The target is urease accessory protein UreF from Vibrio parahaemolyticus: MLTDLRLYQLISPSLPVGAFTYSQGLEWAIEKGWVKDEQSLALWLTSQMQGSLATLEIPILIQLHHLLGVQNYEKAQYWCDFIVASRETKELRIEERQRGAAFAKLLPQLGIDLSERTFPLVNQTQVAAFALAAEKWEIPLVKLCSAYMWSWLENAVMAGVKLIPLGQTAGQKLLIDLTKFVPEVIEKSMRWPCDRIGSFTPAQVIASCQHETQYTRLFRS

The starting design is an 87-residue minibinder: SLKELMIEMMEEIIKLMKEEGGKIINELRKELEDILKELKKAKTKEDYNKVLKKVREVLYHLEIRGASEEIVEKMRDLVREFKKVIQ

A model of the two together, with the target as the first chain:
């Protein structure tokens, strides 16, 4: 199906948009020794999938896909501002905008024109880029969500392979294991109330950074 | 005509929604029936775009509520036909 092939292009590591932001503290957690092997990486990523991905990232992707389709650019802008503000550090927010800007240059070259209303959204965050591309290429919502999660997971696991380090085969096995959670995360995201999007994010990200030691103890016990 | 095709497509979707049943699907079906009335009256590209936005709202709710793949796919086909009229 052509729509599947367009999706494969969108998530290709060969796209000239830079590395996907896996970030959410992973590099720092590895440096601190909280993530040090395949098992602790799996627990860390599962926690992120069931937490911020399920209740913030994917719900906003779903909202943007819908809002761009119905041309509600004011609400789309709100969610773009929200997702950028949810990035924990200034450096993460800068990286988000840099990847958005790379997508804003790329998408027109792939036949996805940006208007004066869609350019600032895409230029701000890759989440809007994925949503707009999926809308224009008629990619089904469920496939968009699973592909976004795949891209996030693949990037994060490869960071673990490089930084911990892990073997390449261990990384591939971990991807097989972690992608088993994708259907339940998508289901949770689709049911997640709009007024609860980001309820983890301002206060719970700070608590999650301090609580990351506690999460690690919890999963180790 | 494209309008007649879209009316037939929407009527088929409504029939499938009746067969699937359920409280949420029946509520969305009733919304789609009202949208069908608007489609029958549509004359300008602006009319069609207004109807399309309402069709997209129904599709969104069908997708997040887990309506059957057949219903969702036929709704996406309908959106595709609307785009031909508007573009």

The site centres on two stretches of UreF, I62 to Q71 and E135 to V142, faced by the binder's helices 3 and 4. All structures and binding changes here are computed, and none has been checked by experiment. Each candidate is compared with the parent, the best design so far.

## Candidate 1

Does R80→K diminish binding? No, predicted binding is about the same. On helix 4, lysine still rests against UreF's E138 but loses arginine's salt bridge to it. The binder's K83 gains a hydrogen bond to the backbone of target E135, perhaps compensating. The parent stays.

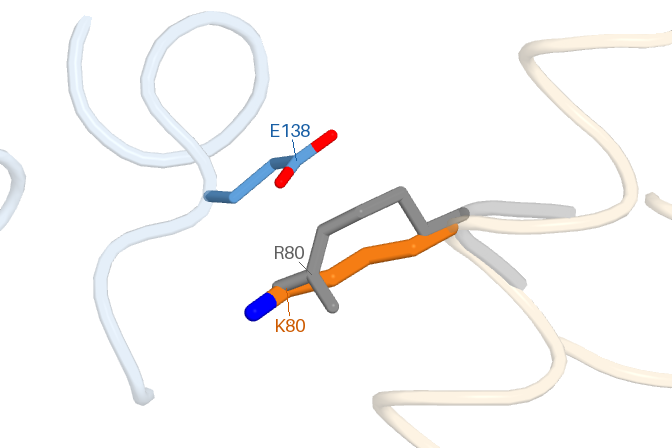
R80→K beside E138, with the old side chain gray, the new one orange and the target blue. These views use one predicted model apiece and draw its polar contacts as dashes; the description keeps to bonds found in a majority of the models.

## Candidate 2

Does Y60→S + R80→L + K83→R make the binder stickier? No, it is predicted to be far less sticky. In the parent, Y60 on helix 3 hydrogen-bonds to target Q63 and lies against H66, while binder R80 and K83 pair with target glutamates. The candidate cannot be placed reliably; losing a ring and a positive charge together may be why.

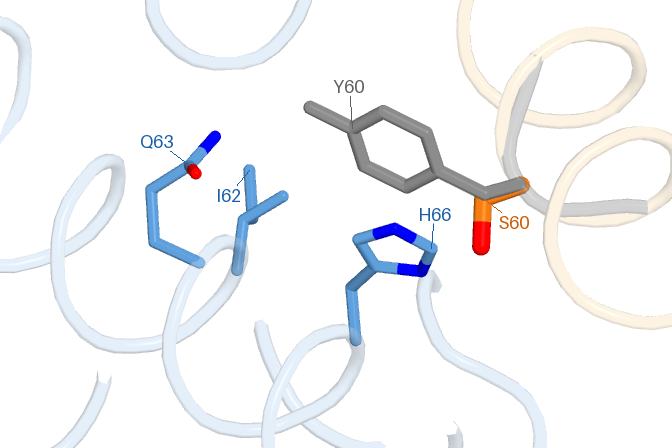
Y60→S, overlaid on the parent's pose, near target I62, Q63 and H66.

## Candidate 3

If the binder carried I7→E, would binding strengthen? No, it is expected to stay about the same. Neither side chain at this helix 1 position touches UreF consistently, and the edit is dropped.

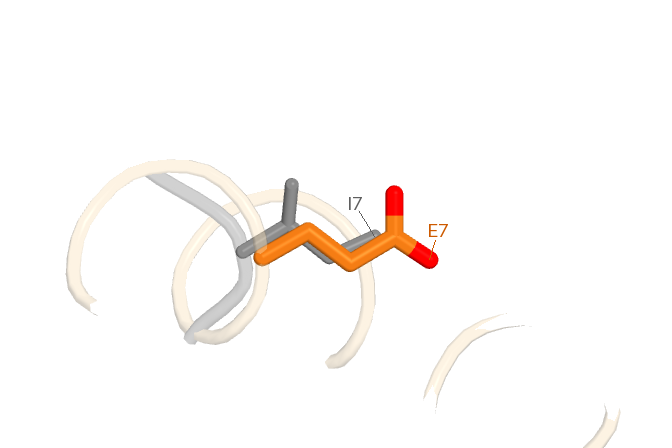
I7→E, with no target residue close enough to draw.

## Candidate 4

Does Y60→F make a better binder? No, it is modelled as about equal, so the parent stays. Removing the hydroxyl costs the hydrogen bond to target Q63, but the binder shifts and the ring meets target I62 as well as H66, apparently an even trade.

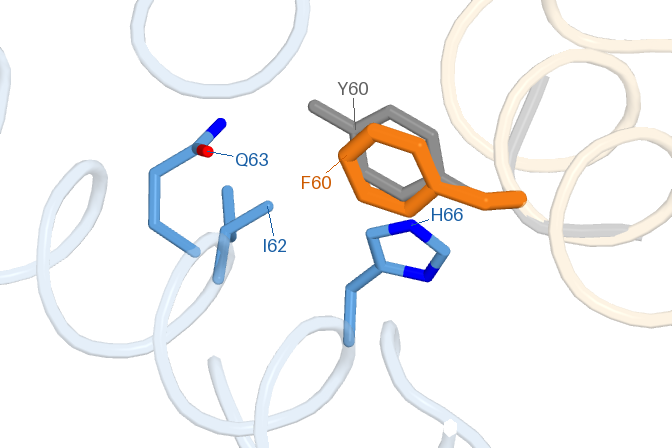
Y60→F beside target I62, Q63 and H66.

## Candidate 5

Is binding diminished by K53→V + R80→D + K83→D? Yes, the predicted loss is large, and the binding arrangement is uncertain. The aspartates put negative charge where the parent forms salt bridges to target E135 and E138. Repulsion is plausible, and valine's effect cannot be separated from theirs.

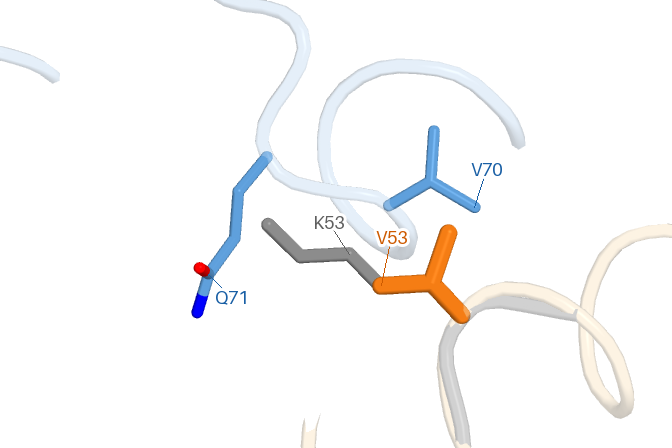
K53→V, overlaid on the parent's pose, near target V70 and Q71.

## Candidate 6

Does K53→I make the binder stickier? Yes, far stickier by prediction. Lysine on helix 3 only grazes target V70 and Q71, whereas isoleucine nestles against both. A branched, nonpolar side chain probably suits that valine better than a flexible, charged one.

Binder N49 also gains a hydrogen bond to target Q71. Binder R56 gives up its hydrogen bond to target G69's backbone, leans on E135 and takes over from binder R80 in salt-bridging target E138. This candidate becomes the parent.

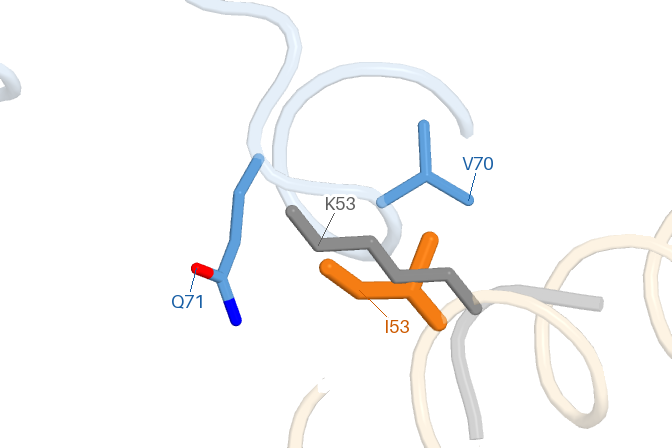
K53→I beside target V70 and Q71.

## Candidate 7

Would Y60→F + R76→Y + F82→L strengthen binding? Yes, computed binding gets stronger. F60 loses the hydrogen bond to target Q63 but adds I62 and L141 to its H66 contact. On helix 4, Y76 covers target I139 as well as the E138 and P140 that arginine reaches, while position 82 makes no lasting contact.

The salt bridge to target E138 passes from binder R56 back to R80, which also hydrogen-bonds to that glutamate's backbone. Broader nonpolar contact may explain the gain, though no single edit can be credited. All three carry forward into the new parent.

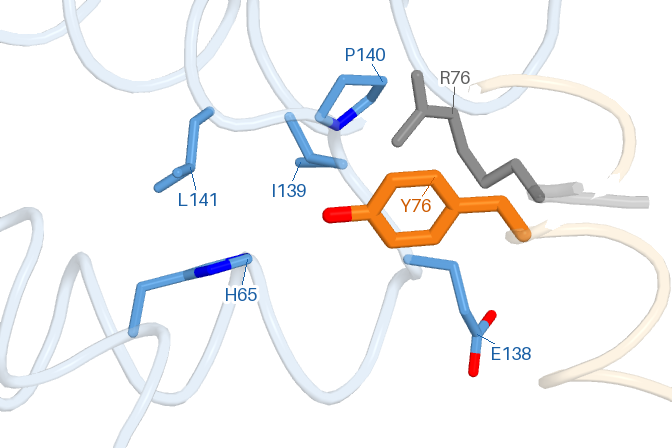
R76→Y beside target H65 and E138 to L141.

## Candidate 8

Does I53→W + R56→K + E57→H improve the binder? No, it is predicted to be far worse, and it sits differently. W53 leaves target V70 and Q71 for I62, H66 and M190. K56 hydrogen-bonds to target H66 instead of pairing with E135, and H57 leaves target H66 and V70 for M190. Together, the edits seem to spoil helix 3's fit.

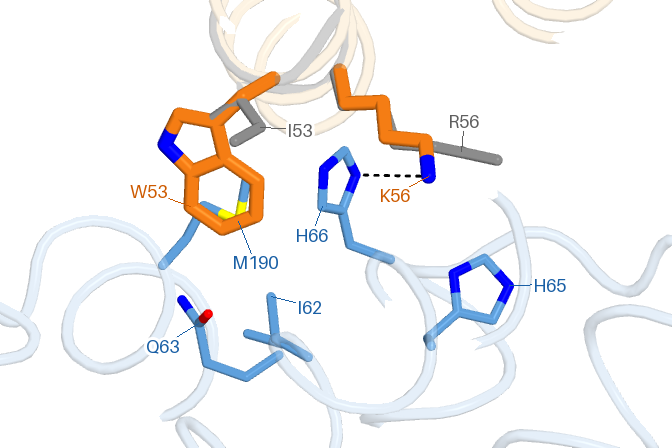
R56→K and I53→W near target I62, H66 and M190, with the parent overlaid on the new pose.

## Candidate 9

Is binding diminished with I53→S + E57→H + H61→M? Yes, modelled binding falls sharply, with no dependable placement. Small, polar serine probably cannot replace isoleucine against target V70, and histidine may lose glutamate's hydrogen bond to target H66. The parent's H61 has no regular partner on UreF.

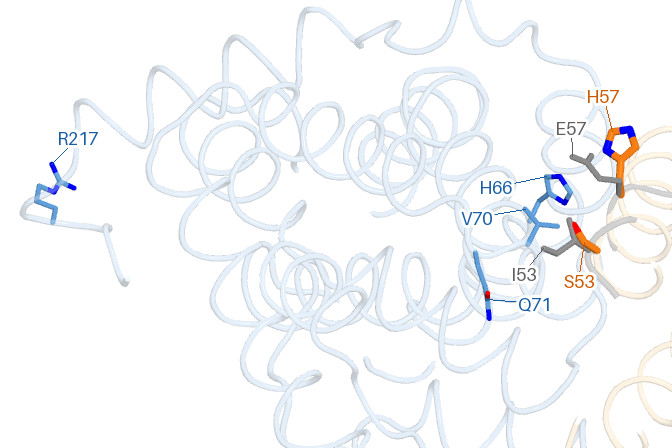
E57→H and I53→S with target H66, V70, Q71 and R217.

## Candidate 10

Does L28→E + E57→R + R65→V make the binder stickier? No, it is expected to be much less sticky. The binder settles differently, with R57 against target M190 rather than H66 and V70. Binder positions 28 and 65 stay off the interface, so the charge reversal at 57 is a suspect, although effects on the fold remain possible.

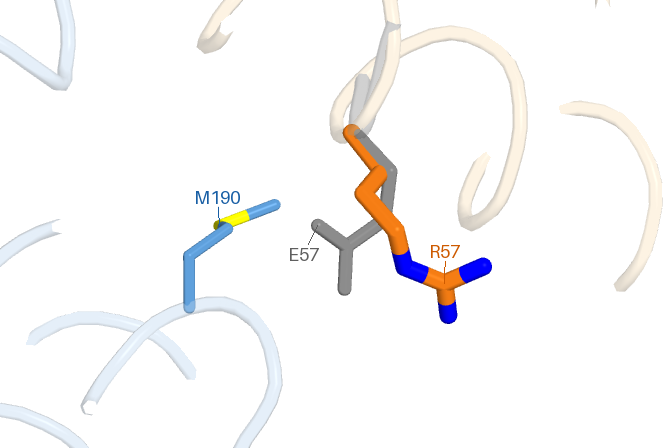
E57→R near target M190, with the parent overlaid on the new pose.

## Candidate 11

Would binding get stronger with Y76→F + R80→M + K83→I? No, it is predicted to weaken greatly, and no clear binding arrangement emerges. Methionine and isoleucine cannot supply the parent's salt bridges and side-chain hydrogen bonds to target E135 and E138, which likely leaves helix 4 poorly matched to this acidic patch.

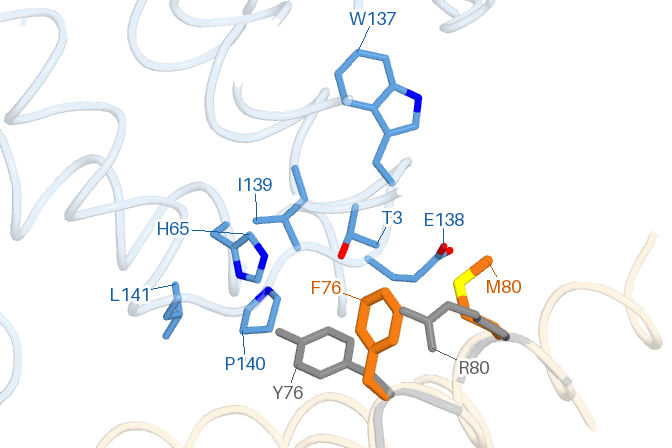
Y76→F and R80→M, overlaid on the parent's pose, near target H65 and W137 to L141.

## Candidate 12

Does R80→G make a better binder? No, predicted binding is little different. Glycine loses the salt bridge and hydrogen bond to target E138, and binder R56 loses its salt bridge to target E135. New contacts, binder I64 with target M190 and binder Y76 with target H65, may offset this. The parent stays, but R80 looks dispensable on its own.

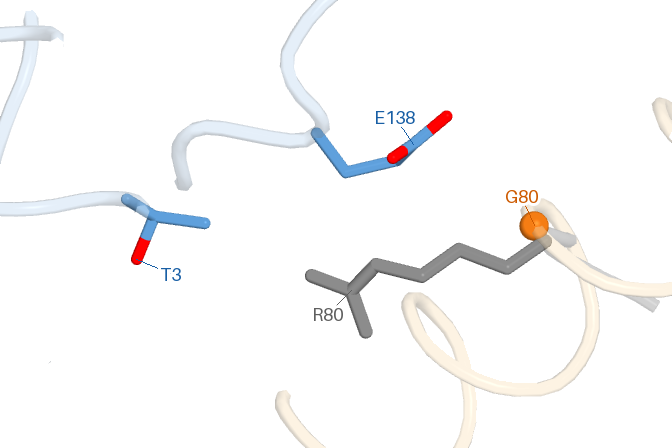
R80→G beside target T3 and E138.

## Candidate 13

Does F60→S + H61→V + R65→W diminish binding? Yes, severely, by computation. S60 hydrogen-bonds to target H66 but no longer reaches I62 or L141, and binder E57 and R80 lose their hydrogen bonds. V61 finds target Y215 and L218, and W65 finds target F219, yet these contacts apparently cannot make up for the losses.

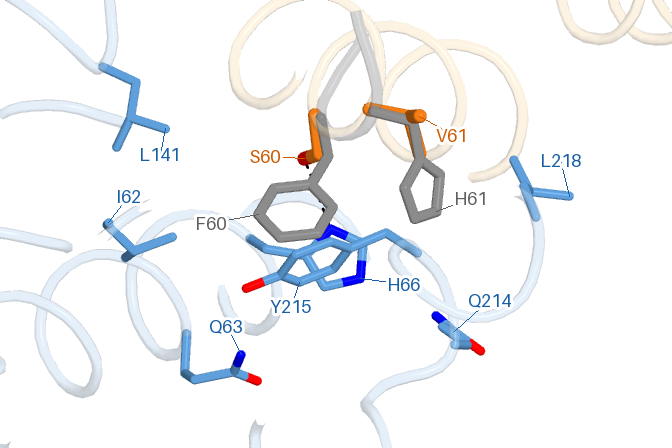
F60→S and H61→V with target I62, H66, L141, Y215 and L218.

## Candidate 14

Is the binder stickier with I7→E + K23→E + E57→H? No, it is modelled as far less sticky, and its position is unresolved. I7→E alone is neutral in the starting design, and K23 on helix 2 lies off the interface. Suspicion therefore falls on replacing E57, the partner of target H66, though that edit is not isolated.

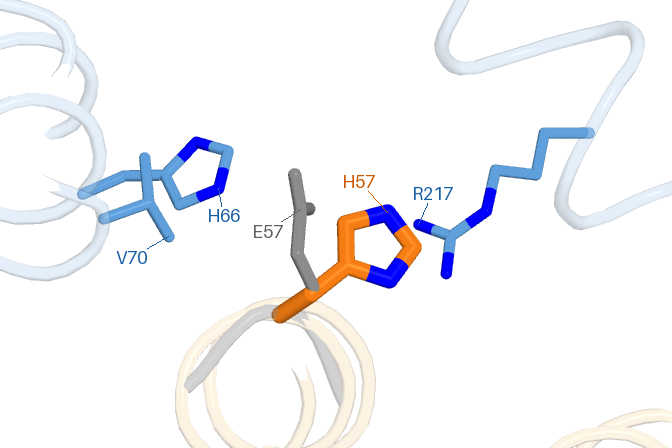
E57→H, overlaid on the parent's pose, near target H66, V70 and R217.

## Candidate 15

If the binder carried R56→Q, would it bind more strongly? No, predicted binding would be far weaker, with no trustworthy placement. Arginine lies against target G69 and E135 and forms a salt bridge with the latter. Glutamine is shorter and neutral. Since candidate 12 tolerates losing that bridge, arginine's reach may matter as well as its charge.

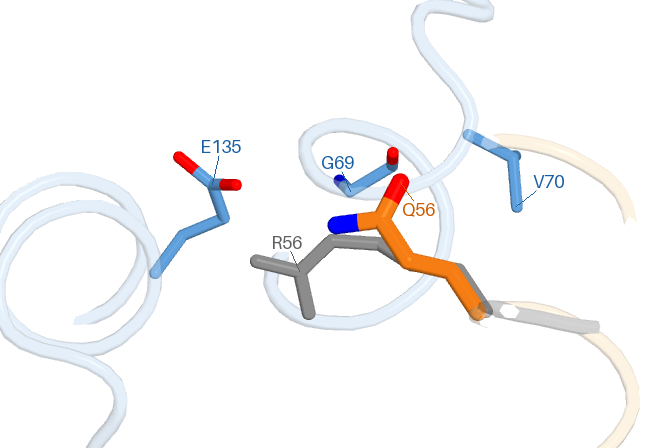
R56→Q, overlaid on the parent's pose, near target G69, V70 and E135.

## Candidate 16

Does V79→N make a better binder? No, the prediction is for a worse one. Valine on helix 4 only brushes target E138. Asparagine hydrogen-bonds to it, but binder R80 loses its bond to the same residue's backbone. The new bond may not repay the cost of taking a polar group out of water.

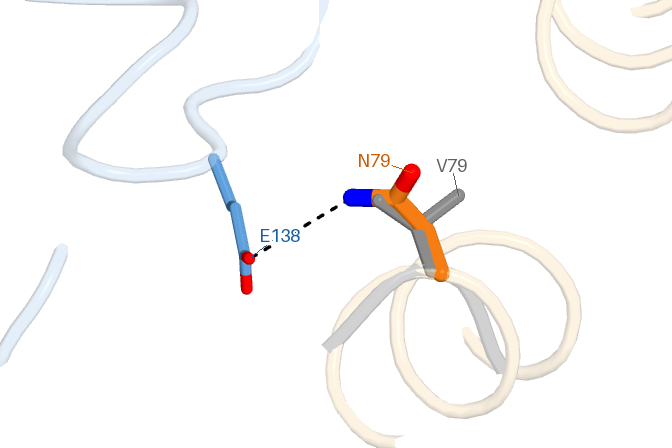
V79→N beside target E138.

## What does UreF want from a binder?

The best design is candidate 7, carrying K53→I + Y60→F + R76→Y + F82→L and predicted to bind far better than the start: SLKELMIEMMEEIIKLMKEEGGKIINELRKELEDILKELKKAKTKEDYNKVLIKVREVLFHLEIRGASEEIVEKMYDLVRELKKVIQ

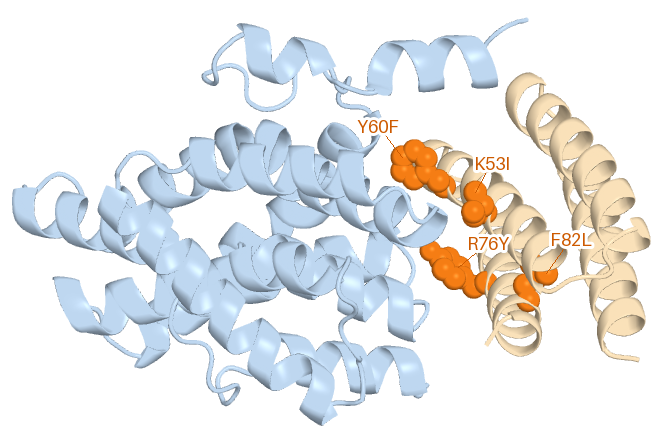
The final complex, with UreF pale blue, the binder pale orange and side chains changed from the start as orange spheres.

On binder helix 3, the predictions favor isoleucine at 53 against target V70 and Q71, and arginine at 56 against target G69 and E135. Single edits support both. Combined edits suggest keeping glutamate at 57 for target H66 and an aromatic ring at 60 for target I62, H66 and L141. Binder N49 and E63 add hydrogen bonds but are untested.

On helix 4, the favored design lays tyrosine 76 along the target's E138 to P140 loop and offers positive charge to target E135 and E138. Binder R80 can go while K83 remains.

The predictions discourage making both 80 and 83 acidic or nonpolar, and placing glutamine at 56 or asparagine at 79. Every combination that replaces E57 or shrinks position 60 to serine also fares far worse.